# Shaping a nanobody against a bacterial CGGC domain-containing protein

A glutamate on a target loop, just after an arginine and a tyrosine, sits where the nanobody's CDR2 backbone can hydrogen-bond to it. The target is a bacterial CGGC domain-containing protein. Nothing here is measured: every structure and outcome is a computed prediction.

Target sequence: MAKIGLMRCEKNEVRCPLTGCLNSLKNVEQGFDRYEDAELVGVFTCRCPGEDAVDLAKILKSKGAEVIHWCTCAFARREDGKWVLGGGFCDHLDAILERVSREVQIPCVKGTAHLPQGYRPEVFE

Starting nanobody: QLQLVESGGGLVQAGGSMRLSCAASRNIIDYVVGWHRQAPGKQRELVAKIGDELSHYADSVKGRFTISRDNTKNTVYLQMNSLKVEDTAVYYCAAFYWKTLREYWGQGTQVTVSS

Here is the predicted structure of the unmutated complex.
């Protein structure tokens, strides 16, 4: 049972209820396809430019998260009915994940639902 | 490093059966091992995976495919029954060690289902 913290981007907060991300987690699909089973620990919103991400990740870890997944829309966009890398909501995502993984000592994974073609989720440790 | 070698692929007529094998170079007890497939021009998709206690299947293969593991042989099998032309793809074996999130992939085996 993988215990998952989920980090979503503030820029899509008003319009996205995370249905795709949560369904993918429940069904262990897409960005979660490496787990036998998964449980959501909690969800936080990453506020641009991510100054609070370390603190939020520490809270998730304290609540039992073993890995934190960042939503696909942070680094990918929908184009012509397909998801493609680039143009996502977060310009700073890799730097945030490098800092969070280093400072919190928790793996960070780029991806949840709607993975772009050919993309395997990047892991920051 | 863990190495994975797939075997058992080939040509089969629709409605037929085929068994794929994934031989691991070492013990896989703590791994989640799965089969993924990729048809030409399509994204790679999870077909089935097996952990210590649970198996998971894509909706498109439920009831037709069975994943199993033999830990004494470090091997995972995919039994594919009632094959359809839509099942034509390269099938990849993948193993994931959940504590480190490391991924290991085989080279793939072609499965072709003819009508």
């Amino acid at each position: 049972m993988a215990k998952i913290g989920l980090m979503r981007c503030e820029k899509n907060e008003v319009r996205c209820p995370l249905t795709g991300c949560l369904n993918s987690l429940k069904n262990v699909e897409q960005g979660f396809d490496r787990y036998e089973d998964a449980e959501l620990v909690g969800v936080f919103t990453c506020r641009c430019p991510g100054e609070d991400a370390v603190d939020l990740a520490k809270i998730l870890k304290s609540k039992g998260a073993e890995v934190i997944h960042w939503c696909t829309c942070a680094f990918a966009r929908r184009e012509d009915g397909k998801w493609v890398l680039g143009g996502g909501f977060c310009d700073h995502l890799d730097a945030i994940l490098e800092r969070v993984s280093r400072e919190v000592q928790i793996p960070c994974v780029k991806g949840t639902a709607h993975l772009p073609q050919g993309y395997r989720p990047e892991v920051f440790e | 490093q863990l190495q994975l070698v797939e075997s058992g692929g080939g040509l089969v007529q629709a409605g037929g059966s085929m068994r794929l094998s994934c031989a691991a170079s070492r013990n896989i007890i703590d791994y989640v091992v799965g089969w993924h497939r990729q048809a030409p021009g399509k994204q790679r998709e999870l077909v089935a995976k097996i952990g210590d206690e649970l198996s998971h299947y894509a909706d498109s293969v439920k009831g037709r495919f069975t994943i199993s593991r033999d830990n004494t042989k470090n091997t995972v099998y995919l039994q594919m029954n009632s094959l359809k032309v839509e099942d034509t793809a390269v099938y990849y074996c993948a193993a994931f060690y959940w504590k480190t999130l490391r991924e290991y992939w085989g080279q793939g085996t072609q499965v072709t289902v003819s009508s």

Residues are numbered sequentially along each chain, without an antibody scheme. That glutamate is the target's Glu36. In the starting design, the binder's CDR1 and CDR2 gather around it, while CDR3 covers target Arg34 and Tyr35 and reaches toward Pro107 and Val123. The framework's Gln43 and Trp105 rest against target Gln117 and Arg120, respectively.

1. The binder's Gly51, in CDR2, only grazes target Glu36. Is there any binding benefit from Gly51Arg? None; it is a predicted liability. The variant has no reliable pose, so there are no new contacts to inspect. A long side chain may not fit where CDR2 runs so close to the target.

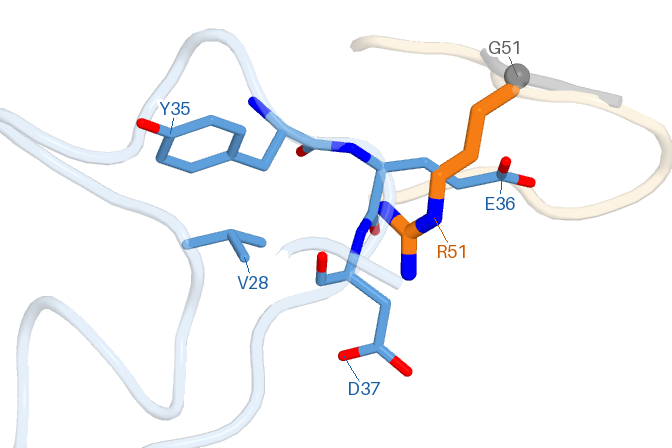
Gly51Arg laid onto the earlier pose, with the old residue gray, the new one orange, and target Val28, Tyr35, Glu36 and Asp37 blue. Throughout, dashed lines are the polar contacts of just the one model drawn; the discussion ignores those that don't recur across predictions.

2. Leu54, also in CDR2, lies against target Glu36 and Asp37, and its backbone hydrogen-bonds to Glu36. What is the expected outcome of Leu54Tyr? Probably diminished binding. No dependable complex emerges, perhaps because a rigid ring cannot take leucine's place without disturbing that backbone bond.

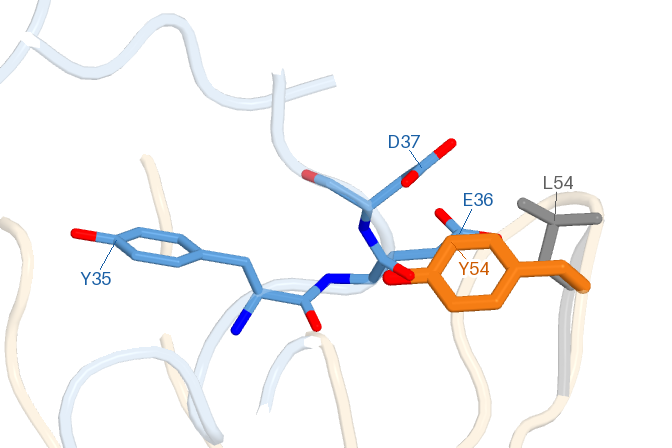
Leu54Tyr laid onto the earlier pose, beside target Tyr35, Glu36 and Asp37.

3. CDR2's Lys49 touches target Val28 and hydrogen-bonds to the backbone of Val28, Asp33 and Tyr35. How would you characterise binding after Lys49Tyr? Impaired, by prediction, and the binder's placement becomes uncertain. Lysine's ammonium group can donate to several backbone carbonyls at once, an arrangement that tyrosine's hydroxyl is unlikely to replace.

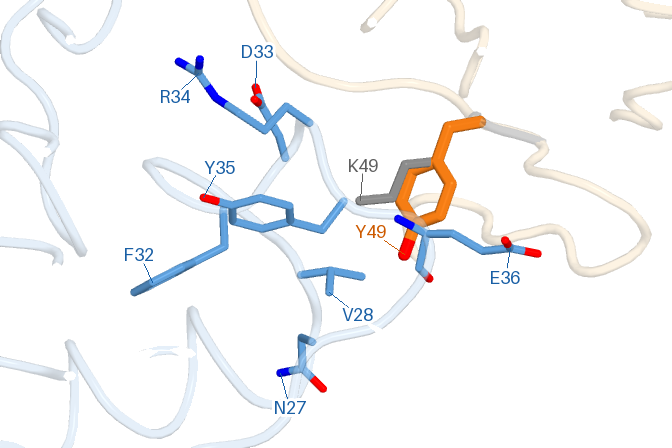
Lys49Tyr laid onto the earlier pose, among target residues including Val28, Asp33 and Tyr35.

4. Val32, in CDR1, nestles against target Tyr35 and Glu36. Is Val32His worth making? Probably not; binding is predicted to fall. With no trustworthy pose, we can only infer that a larger, more polar ring fits poorly in the space valine fills.

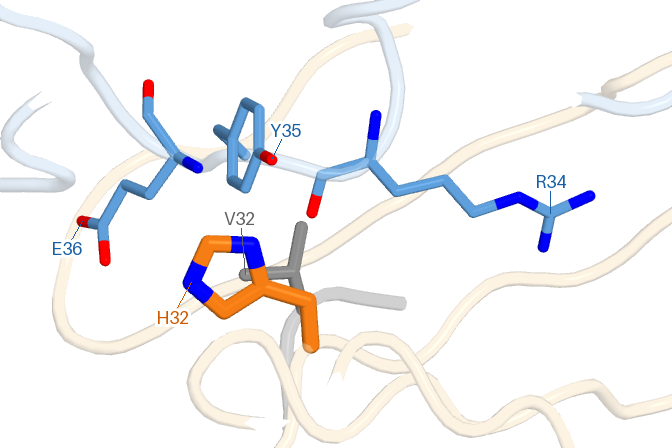
Val32His with target Arg34, Tyr35 and Glu36.

5. The starting design is still the running best, with its Leu54 against target Glu36 and Asp37. Does Leu54Trp bring any benefit? No, it is modelled as a liability. As with tyrosine, no convincing pose results, which suggests that bulky aromatics crowd this edge of CDR2.

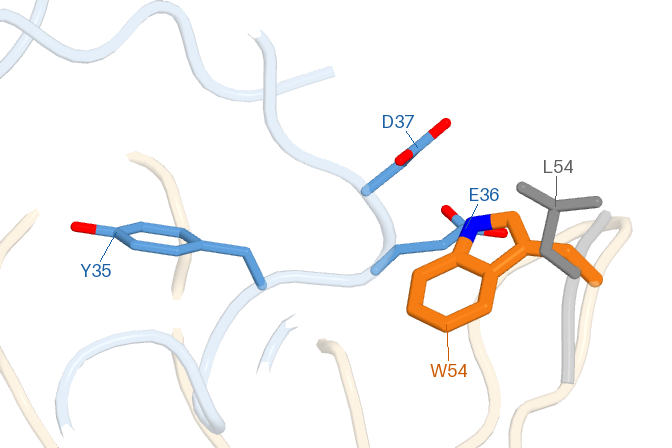
Leu54Trp laid onto the earlier pose, near target Tyr35, Glu36 and Asp37.

6. Gly51Phe puts an uncharged ring where the binder's glycine brushes target Glu36. What outcome do you expect? Weaker predicted binding, again without a settled pose. Since arginine and phenylalanine both lose, the likely issue is size, or the loss of glycine's backbone freedom.

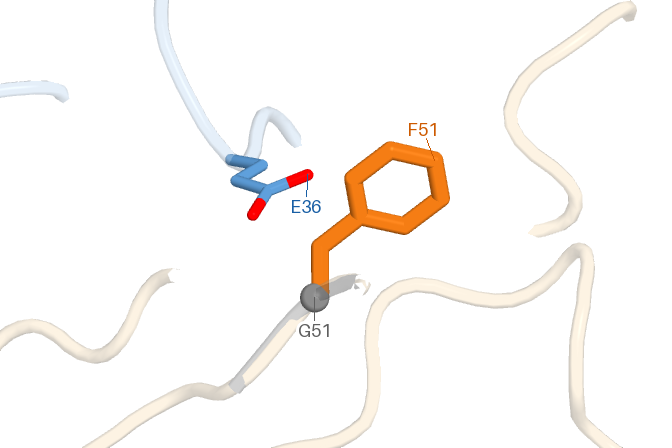
Gly51Phe laid onto the earlier pose, next to target Glu36.

7. In CDR3, Trp98 makes only glancing contact with target Glu66. How does binding fare with Trp98Leu? It is predicted to improve, and this becomes the running best. Leu98 settles against target Ala2 and Tyr35, and the binder's Phe96 now reaches Tyr35 too. Better nonpolar packing may outweigh the costs at binder Glu103, which loses its salt bridge to target Arg34 and comes near the like-charged Asp33.

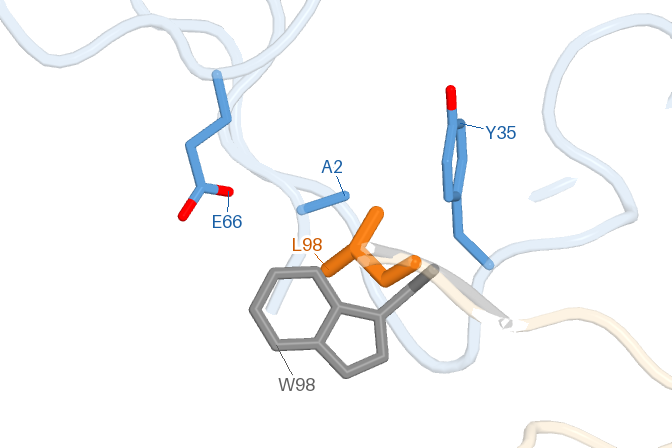
Trp98Leu with target Ala2, Tyr35 and Glu66.

8. With Leu98 carried forward, the binder's Leu54 still meets target Glu36 and Asp37. Is Leu54Tyr worthwhile in this setting? Probably not; predicted binding falls steeply, and the pose is again unreliable. The change in CDR3 apparently does nothing to make room for a ring in CDR2.

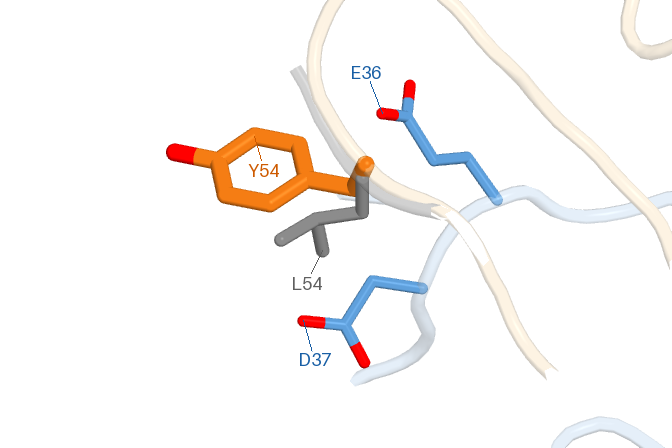
Leu54Tyr with target Glu36 and Asp37.

9. In the running best, CDR3's Leu101 rests on target Pro107 and Val123. Is anything gained from Leu101Met? Yes, a large predicted benefit, making this the running best. Methionine touches the same residues, and binder Glu103 is no longer close to target Asp33. The contacts hardly explain so large a gain, though an unbranched, flexible chain may fit this hydrophobic patch more snugly.

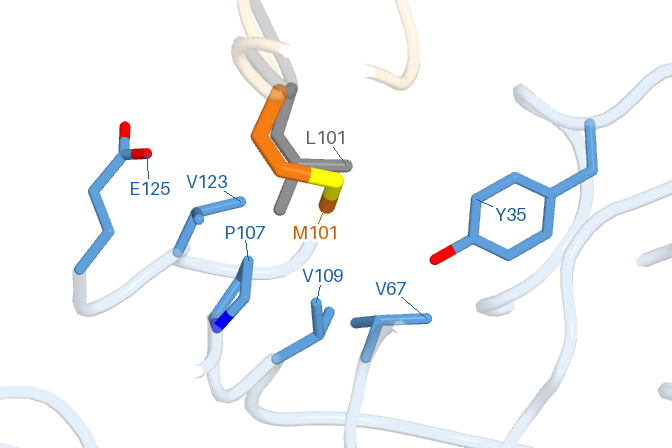
Leu101Met among target residues including Tyr35, Val67, Pro107 and Val123.

10. The binder's Leu98 sits against target Ala2 and Tyr35. What should we expect from Leu98Phe? Greatly diminished binding is predicted. Yet phenylalanine keeps those partners and adds target Glu66 and Val67, while binder Glu103 regains its salt bridge to target Arg34. These contacts do not explain the loss, although tryptophan also trails leucine here, hinting that aromatic bulk fits awkwardly.

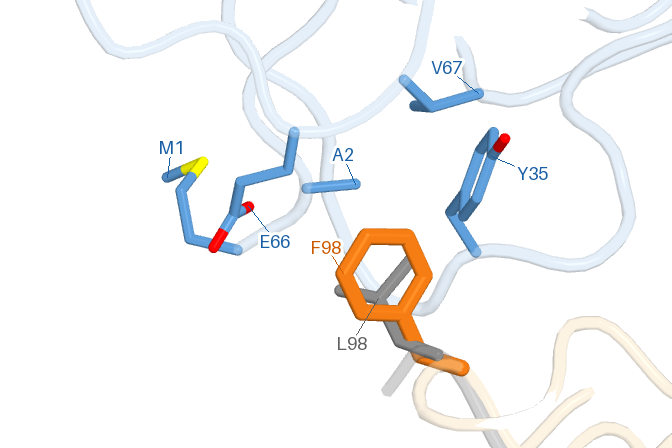
Leu98Phe with target Met1, Ala2, Tyr35, Glu66 and Val67.

11. Leu98Arg replaces the same binder leucine, against target Ala2 and Tyr35, with a positive charge. How would you describe the result? Impaired binding, as modelled. Arg98 forms a salt bridge with target Glu36, and the framework picks up contacts. However, binder Val32 and Phe96 leave target Tyr35, and binder Glu53 loses its backbone bond to Glu36. The new pairing probably cannot repay that disruption.

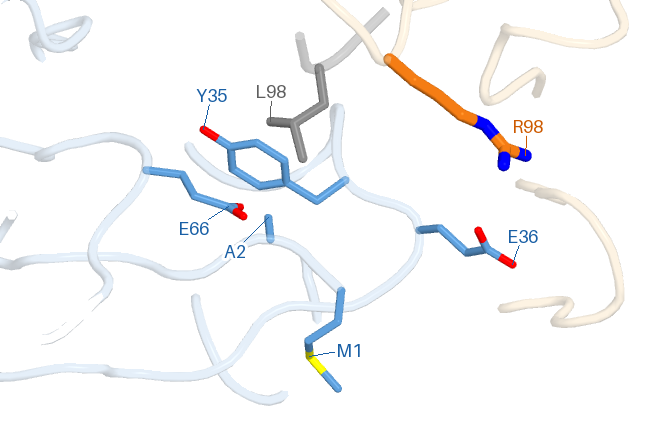
Leu98Arg with target Met1, Ala2, Tyr35, Glu36 and Glu66.

12. The binder's Lys49 still bonds to the target backbone at Val28, Asp33 and Tyr35. Is the conservative Lys49Arg worth it? Probably not; a drop in binding is predicted. Arginine keeps those bonds and also presses on Asp33, but binder His56 loses contact with target Val28. The broader guanidinium group may displace this neighbour, so charge alone seems insufficient.

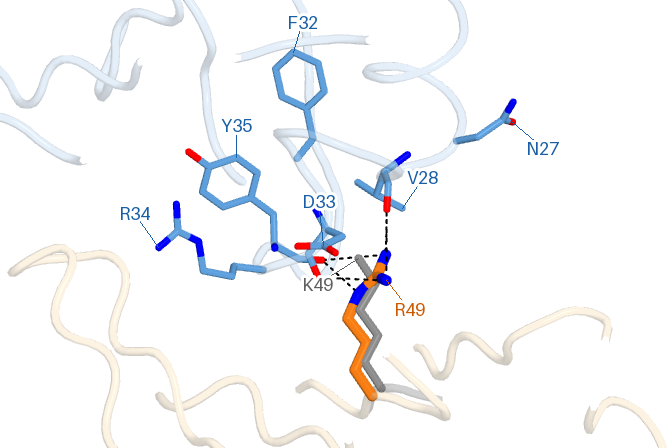
Lys49Arg among target residues including Val28, Asp33 and Tyr35.

13. The binder's Met101 covers target Pro107 and Val123. Does Met101Arg offer any benefit? None; it is a severe predicted liability, leaving no credible pose. Arginine is long and flexible too, but burying its charge against a nonpolar patch is probably costly.

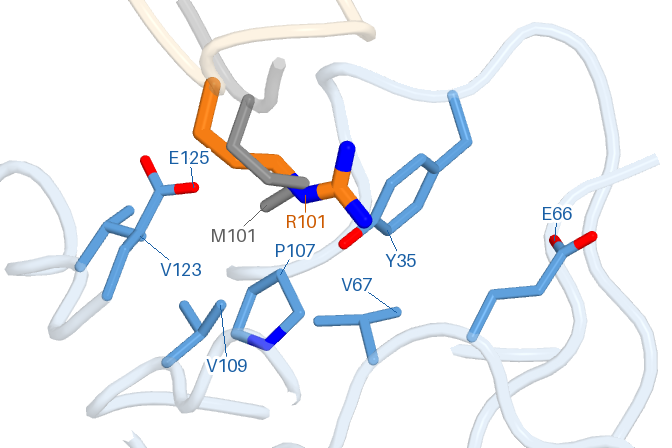
Met101Arg among target residues including Val67, Pro107, Val109 and Val123.

14. His56, in CDR2, leans on target Val28. What is the likely outcome of His56Val? Much weaker computed binding. Val56 keeps no consistent contact with the target. Although valine suits a nonpolar partner chemically, it is probably too short to span this gap.

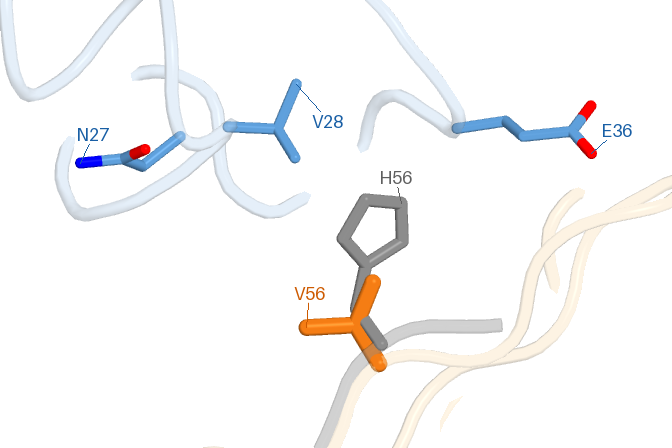
His56Val with target Asn27, Val28 and Glu36.

15. CDR3's Glu103 lies along target Arg34 and forms a salt bridge with Arg120. How would you characterise binding with Glu103Tyr? Severely impaired, by prediction, with no well-defined complex. The change removes a negative charge beside these arginines, and an aromatic ring apparently cannot compensate.

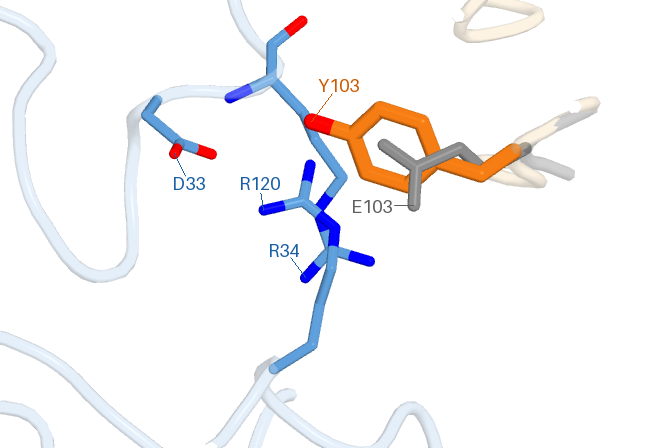
Glu103Tyr laid onto the earlier pose, near target Asp33, Arg34 and Arg120.

16. Phe96, in CDR3, presses against target Arg34 and Tyr35. Is Phe96Leu worth considering? Probably not; binding is predicted to fall sharply, and the binder cannot be placed with confidence. A broad aromatic face suits both arginine and tyrosine, and leucine likely lacks the reach and flat surface to stand in for it.

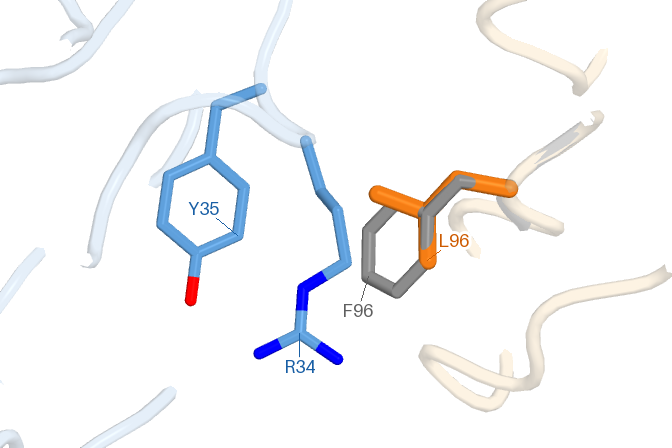
Phe96Leu laid onto the earlier pose, beside target Arg34 and Tyr35.

17. CDR2's Asp52 hydrogen-bonds through its backbone to target Glu36. Is there any benefit in reversing its charge with Asp52Lys? Yes, a predicted benefit, and this becomes the running best. The backbone bond remains, and binder Glu103 regains its salt bridge to target Arg34. Lys52 makes no salt bridge itself, so the gain may reflect a more favorable charge near Glu36.

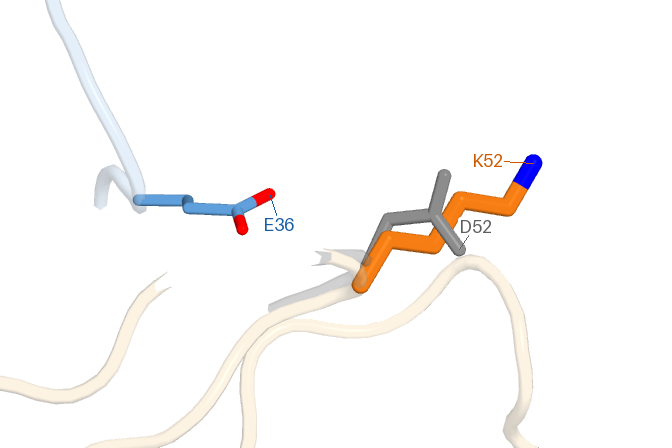
Asp52Lys with target Glu36.

The best design overall carries Asp52Lys + Trp98Leu + Leu101Met. Its predicted binding is far better than that of the starting design, and its interface is modelled with confidence.

Final nanobody: QLQLVESGGGLVQAGGSMRLSCAASRNIIDYVVGWHRQAPGKQRELVAKIGKELSHYADSVKGRFTISRDNTKNTVYLQMNSLKVEDTAVYYCAAFYLKTMREYWGQGTQVTVSS

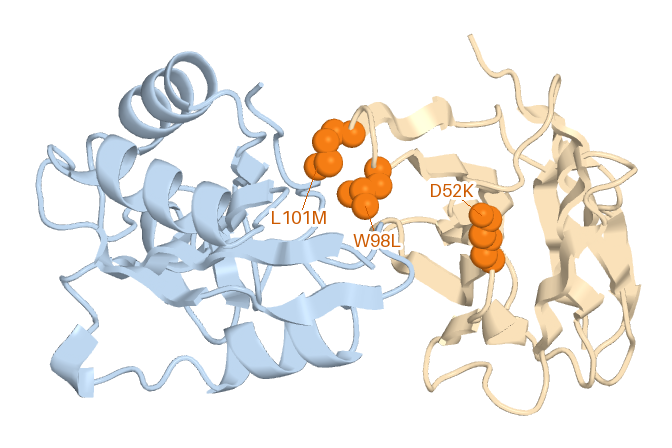
The whole final complex, with the target pale blue, the binder pale orange, and side chains that differ from the start as orange spheres.

So what does this target want from a binder? Along its loop from Asp33 to Glu36, the predictions favor a close fit with CDR2. Binder Lys49 bonds to the target backbone, while the backbone of binder positions 52 to 54 engages Glu36, with lysine preferred over aspartate at 52. Around these, the predictions favor keeping the binder's compact Val32, tiny Gly51 and aliphatic Leu54, along with His56 to reach target Val28.

In CDR3, they favor an aromatic ring at 96 against target Arg34 and Tyr35, leucine at 98 against Ala2 and Tyr35, flexible nonpolar methionine at 101 over Pro107 and Val123, and an acidic residue at 103 facing Arg34 and Arg120.

They argue against added bulk at binder positions 32, 49, 51 and 54, aromatics at 98, arginine at 98 or 101, smaller aliphatic residues at 56 or 96, and tyrosine in place of the charge at 103. Extra contacts alone are a poor guide, since a variant can touch more of this target and still be predicted to bind less well.